# Tuning a minibinder against the ribonuclease P protein

The surface we are looking at belongs to the protein component of ribonuclease P from Ferruginibacter. It takes in parts of two helices, several strands and the neighboring loops, and it is rich in lysine and arginine, with a hydrophobic patch among the charges. A 90-residue minibinder covers it.

The target sequence: MLISKTKYQLQKNDKLKSRKAIDSLFTKGKSFTNFPIRVTWAITENDIGLKAGFTASSKNFKKATDRNRIKRLMREAYRLQKNELQAQALEQNKSINVFFIFTGKEVPKYNLVFDKMSVVLKQIKKLCDEKLNT

The starting binder: NLLEEFMKDKEIKMLPNVIATFKKDGKVIKELKGDIYRQIDEETGEPFYLLIVAKSENEEDYEPDEVWNLQELFEDGIEVDVEKYEEEEQ

The predicted pose of the binder on its target:
């Protein structure tokens, strides 16, 4: 854990990128929507900590450049706000994988993405604490 | 068809390595290679299906490039036909 020098950096191990991990996430994970972000998340047995991936709905955004811009906005908002959930994962010895899908109809402004990312990260934190006690 | 059988069988969570053909008014509008995953919205309990198309077939750098919600396509009158493909052919 890089606590003093790279607190807000998004490192290699913070990225969700193996096919095996993505398959496991989407087959065993749980999903919720807090429009305009859909979240799929799971607690796994690998690499304790927090890993994330990002994309945008292809139906709503036909141009790859728009999808890449949305991914960048979400990644930046996540990078700046992930530390509480990441710390929780480490303290509880849990491996949390999460995937964020933007489902809005227009390329959003950063402020909207930042504010919504804050809400969804808190929601994930609460669900991980409750072990889906609903 | 293969997609209908997948959607009926609640125990199967993914349909990997498919060719998905999108048709509207009998006309092919798109053809994609990817994987289809069954998802359930935790708040509504309703199932939905995601077609995920990766940028690369590198299994250690498998970044999704496109994501399509099949229910949203059906709502727009788009038919989705699915067939399996084999990656082992050289």

All structures and effects here come from a prediction model, and real binding may differ. Each mutant is compared with the parent, meaning the best design so far.

At the start, the binder's Y37, L50 and I52 gather around the target's F26, while its P64 rests on the target's I22 and F99. To one side, the binder's Q39 and E42 hydrogen-bond to the target's S31. To the other, the binder's V67 pairs its backbone with the target's S58.

## The hydrophobic patch and its borders

We begin with I52E and E63K together, and predicted affinity is far lower. The model cannot place this mutant with confidence. In the parent, I52 packs against the target's F26 and E63 forms a salt bridge with the target's K71. Putting a charge against an aromatic ring could be costly, and so could facing one lysine with another, but we cannot divide the blame.

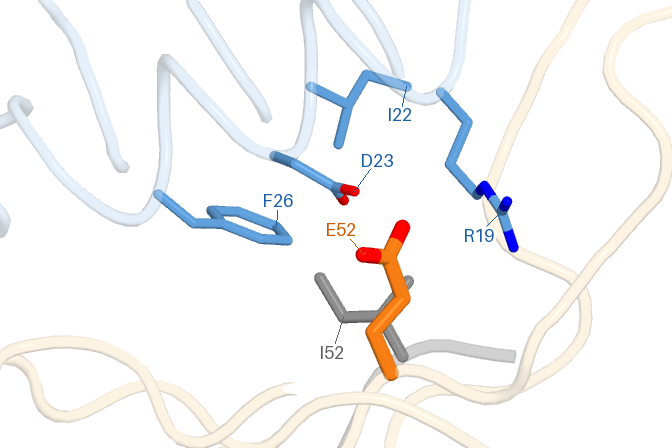
I52E near the target's R19, I22, D23 and F26, with the old side chain gray, the new one orange and target residues blue, as in all the close-ups. Only one of the repeated predictions is pictured each time, with dashes for its possible hydrogen bonds; the text counts only contacts that most of the models share.

With N69D, computed binding is essentially unchanged. The asparagine only grazes the target's R38, whereas the aspartate makes a salt bridge with it. Perhaps the pairing merely repays the cost of taking water away from the charges. We keep the parent.

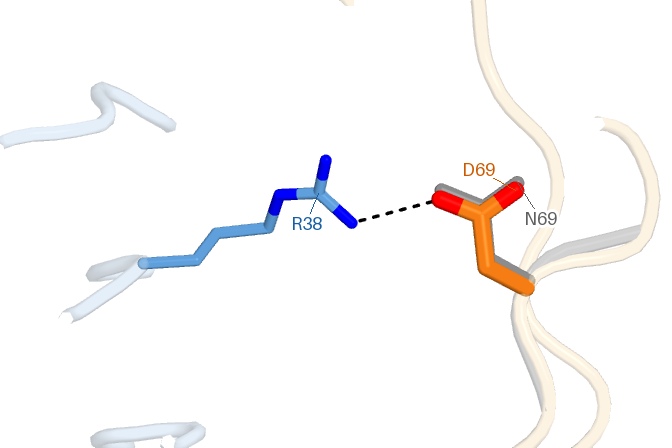
N69D beside the target's R38.

Next come F48Y and P64E, and computed binding goes down sharply, with no reliable pose. The parent's F48 lies against the target's S31 and R38, and P64 against the target's I22 and F99. Tyrosine adds just a hydroxyl, while glutamate replaces a rigid, nonpolar ring with a flexible acid. That makes P64E the likelier cause, although neither is tested alone.

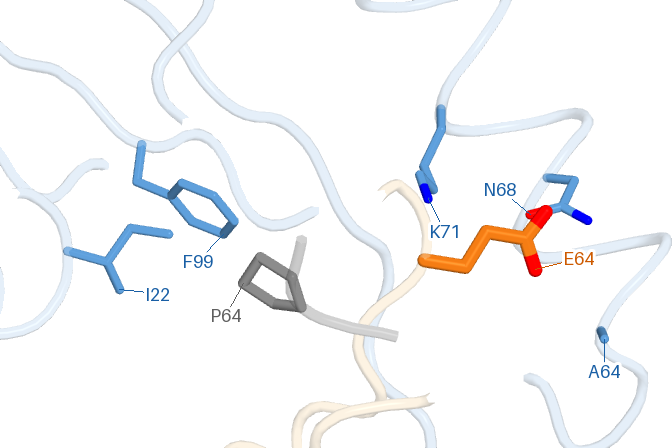
P64E laid onto the parent's pose, with the target's I22, A64, N68, K71 and F99.

K13L gives a far lower predicted affinity, and again the model finds no convincing arrangement. The parent's lysine packs against the target's T27, a job that leucine might seem able to do. That contact does not explain so large a loss.

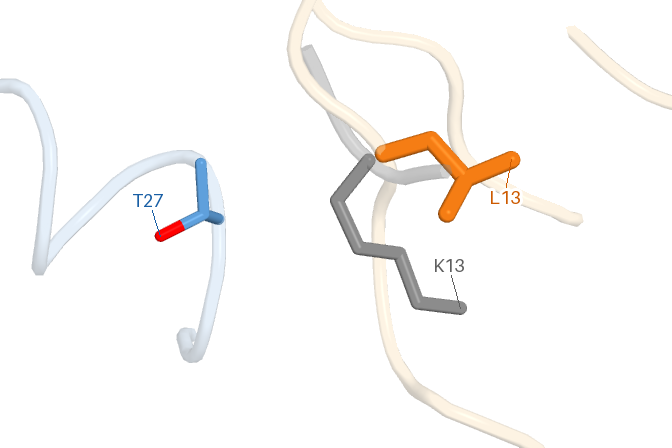
K13L laid onto the parent's pose, next to the target's T27.

When E60T is paired with P64D, computed binding goes down a long way. Position 60 hardly touches the target before or after. D64 trades the packing on the target's I22 and F99 for a salt bridge with the target's K71, and the binder's E63 gains one with the target's R75. Meanwhile the binder's K13, M14 and N17 lose their contacts with the target's T27, D23 and R19, respectively. The binder seems to shift toward the charges at the expense of its fit elsewhere.

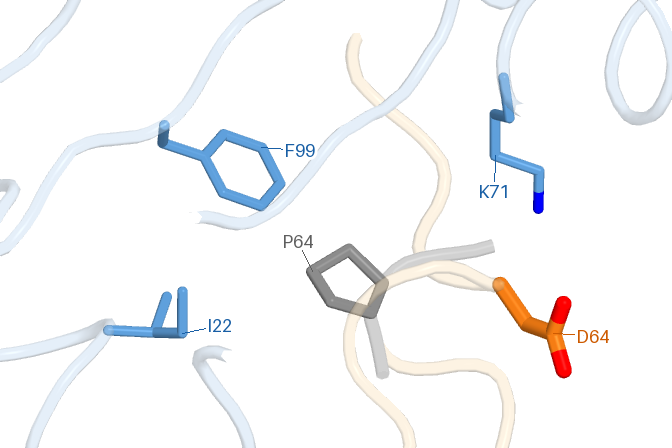
P64D among the target's I22, K71 and F99.

## The target's first helix and neighboring strand

For M14F with L73I, predicted affinity stays about level. Phenylalanine packs on the target's D23 and T27, just as methionine does. Isoleucine rests on the target's K59, which leucine only brushes. Both substitutions keep the nonpolar character of their positions, and neither is carried forward.

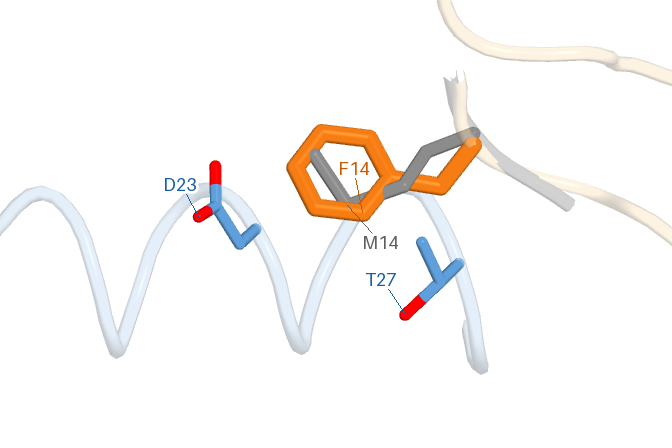
M14F against the target's D23 and T27.

With E43S, computed binding goes up. The glutamate barely reaches the target's T33, but the serine hydrogen-bonds to that residue's backbone. Nearby, the binder's D41 gains packing on the target's F32 and a hydrogen bond to T33, though the binder's E42 loses its packing on the target's K30. A short polar side chain probably lets this loop settle closer to the target's strand. This mutant becomes the parent.

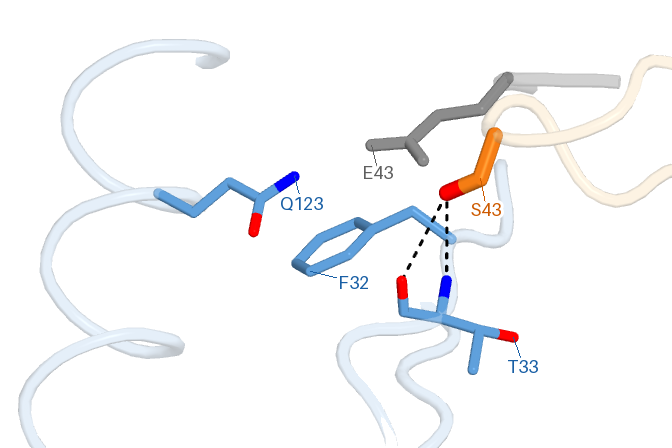
E43S with the target's F32, T33 and Q123.

Now we add E59P and D61N, and predicted affinity is higher than the new parent's. P59 keeps the backbone hydrogen bond to the target's R19 but lacks the glutamate's packing there. N61 gives up the aspartate's salt bridge with the target's K17, and the binder's D41 comes off the target's F32. Those losses cannot account for a gain. Proline may hold the loop in a shape suited to binding, but the two substitutions are not separated, and both go into the parent.

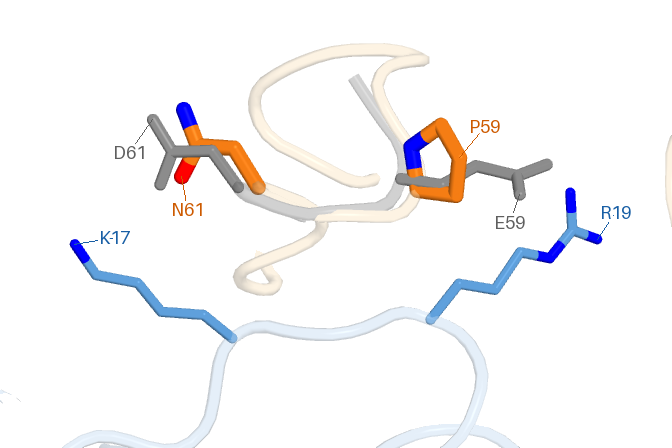
E59P and D61N beside the target's K17 and R19.

D35N makes no real difference to computed binding. The aspartate forms a salt bridge with the target's R19 but also sits near the target's D23, a like charge. Asparagine removes that repulsion and hydrogen-bonds to R19 instead. The gain and loss plausibly cancel, and D35 stays.

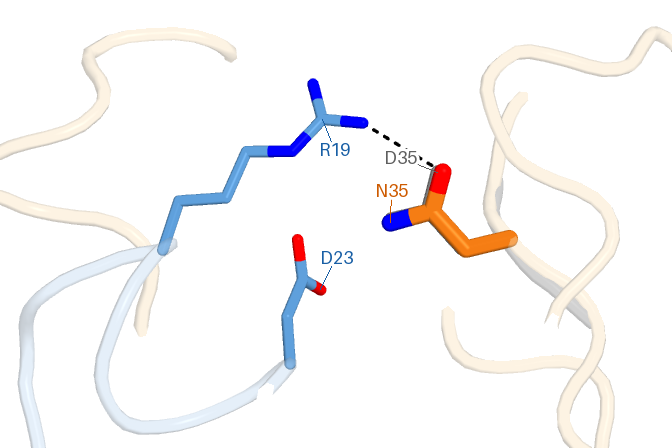
D35N near the target's R19 and D23.

## The loops flanking the site

Predicted affinity is lower for E63W. In the current parent, E63 only skims the target's L16, K17 and R75. Tryptophan packs on the target's K15 and K17 and makes a backbone hydrogen bond with K17, while the binder's Y62 gains packing on the target's S18 and I22. So added contact is no guarantee of improvement. An acid may simply suit these positive surroundings better than a bulky ring does.

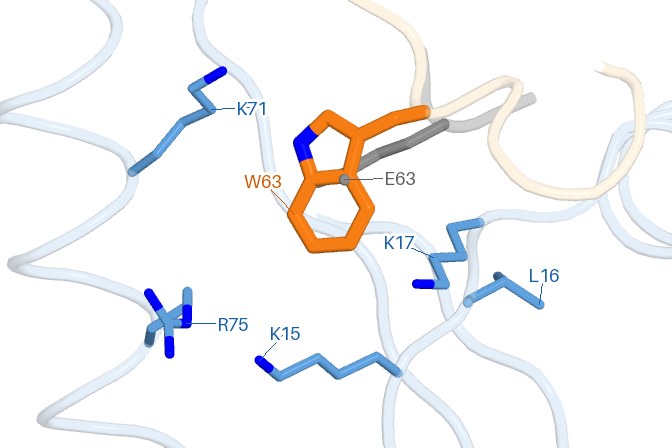
E63W amid the target's K15, L16, K17, K71 and R75.

Back at position 13, K13S makes computed binding go down. Serine still touches the target's T27, so the contacts leave this unexplained. Since leucine also lowers predicted affinity, lysine may offer something both lack, such as its charge or its reach.

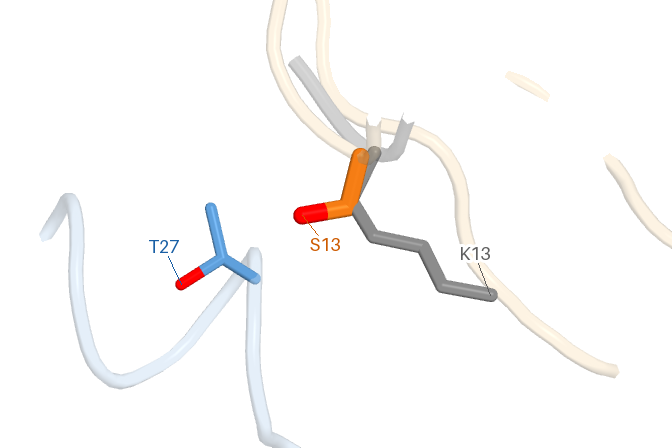
K13S next to the target's T27.

Combining D35N with Y62A leaves predicted affinity about where it is. N35 exchanges the salt bridge for hydrogen bonds to the target's R19 and D23. A62 loses the tyrosine's hydrogen bond to R19, yet still packs there and keeps its backbone bond with the target's K17. The binder's E63 also bonds to the backbone of K17. In this setting the ring looks dispensable, but the parent stands.

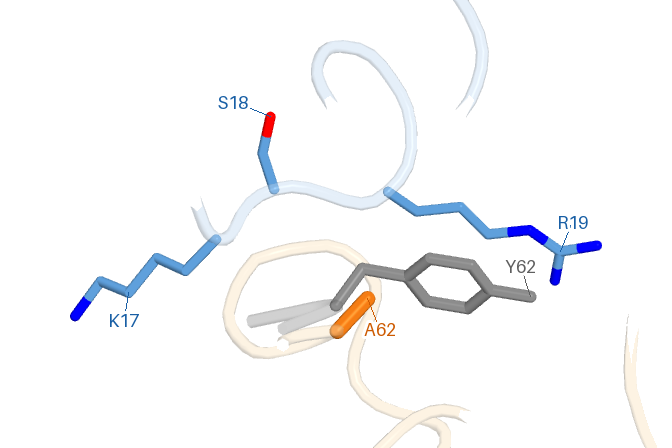
Y62A with the target's K17, S18 and R19.

Computed binding holds steady with E72D. Both acids lie against the target's K59, so the shorter one apparently does the same job. We stay with glutamate.

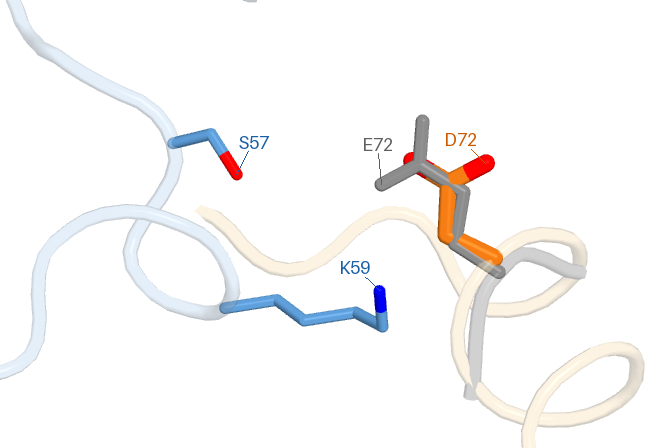
E72D near the target's S57 and K59.

## The binder's scaffold and its long contact loop

D81E has no appreciable effect on predicted affinity, and is not kept. Neither side chain makes lasting contact with the target, and the charge is the same, so we would expect little change.

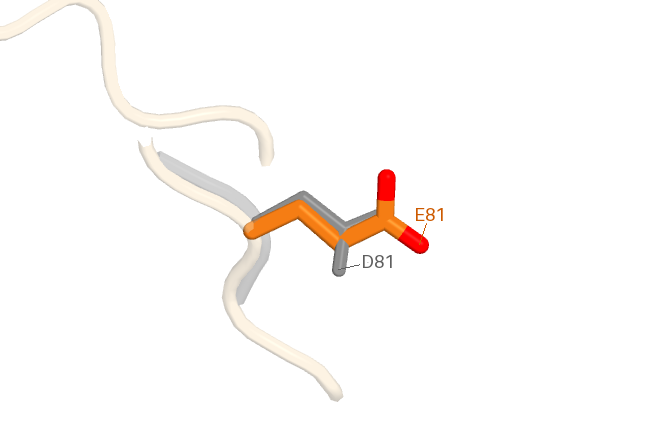
D81E, with no target residue close enough to draw.

Put Y62A together with N69D, and computed binding goes down steeply. D69 again bridges to the target's R38. This time, however, A62 loses the backbone bond to the target's K17 and its hold on R19, and packs on the target's S18 instead. Each substitution is tolerated in an earlier mutant, so context seems to matter. Perhaps a loop without its tyrosine slips more easily when another contact changes.

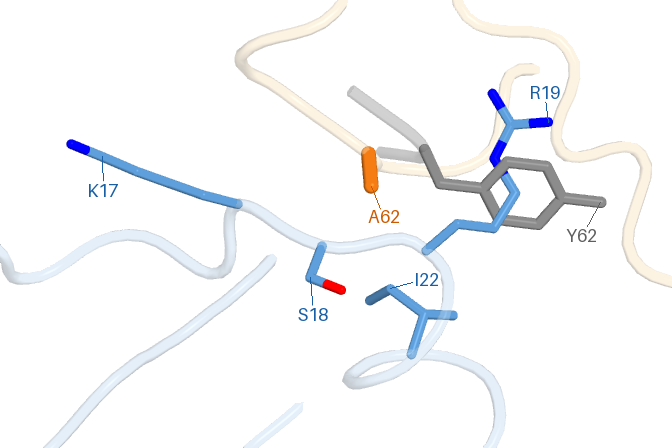
Y62A beside the target's K17, S18, R19 and I22.

The mutant carrying L32A and E72D has a lower predicted affinity. D72 still lies against the target's K59, though the binder's D76 loses its packing there and its Y62 gains some on the target's I22. Because E72D alone is neutral in this parent, suspicion falls on L32A or on the combination. Position 32 has no stable contact with the target in either form, so the leucine may instead support the binder's own fold.

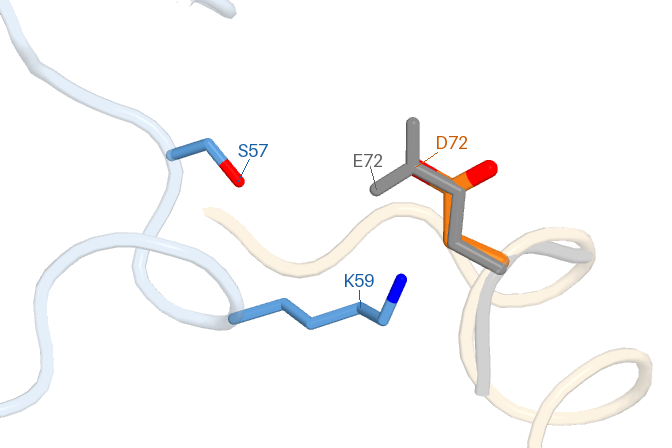
E72D with the target's S57 and K59.

With P64D on its own, predicted affinity is far lower. Once more the aspartate abandons the target's I22 and F99 for a salt bridge with K71. The binder's M14 and N17 let go of the target's D23 and R19, and its Y62 loses the backbone bond with the target's K17, moving onto L16 and I22. So this substitution is enough to do the damage. Every mutant with an acid here fares much worse, which suggests that proline's nonpolar packing, its rigidity, or both help to seat the binder.

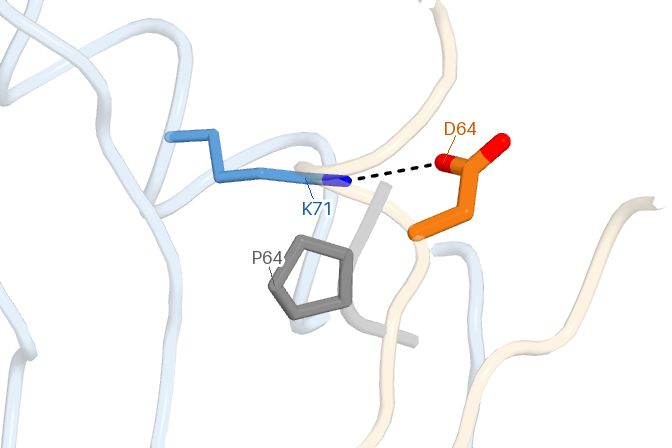
P64D and the target's K71, with the parent binder laid onto the mutant's pose.

## The interface as a whole

The best design carries E43S, E59P and D61N, and its predicted affinity is far higher than that of the starting binder, with a confidently modelled interface.

Its sequence: NLLEEFMKDKEIKMLPNVIATFKKDGKVIKELKGDIYRQIDESTGEPFYLLIVAKSENPENYEPDEVWNLQELFEDGIEVDVEKYEEEEQ

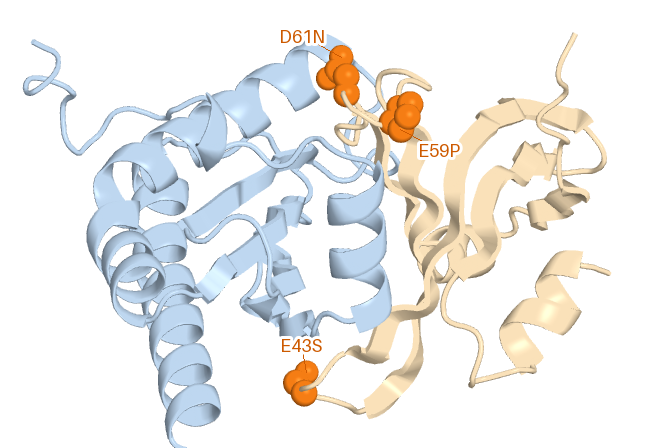
The whole final complex, with the target pale blue, the binder pale orange and the side chains that differ from the start as orange spheres.

So what does this target want? The predictions favor a nonpolar center, with proline at binder position 64 on the target's I22 and F99. They also keep Y37, L50 and I52 around the target's F26, although none of these is tested alone. Around that center, the binder's Q39 and E42 hold the target's S31, its V67 holds S58, and its W68, E72 and D76 meet K59.

In the binder's loops, the predictions favor a small hydrogen-bonding serine at 43, proline at 59 together with asparagine at 61, and lysine at 13. Tyrosine is the safer choice at 62, and leucine at 32. Positions 14, 35, 72 and 81 appear to accept similar side chains.

What the predictions argue against is an acid at 64, a bulky ring at 63, and the assumption that separately tolerated substitutions will combine safely. Positive as this surface is, a new salt bridge is not enough to raise computed binding in any of these mutants, and it is a poor trade for the packing at the center.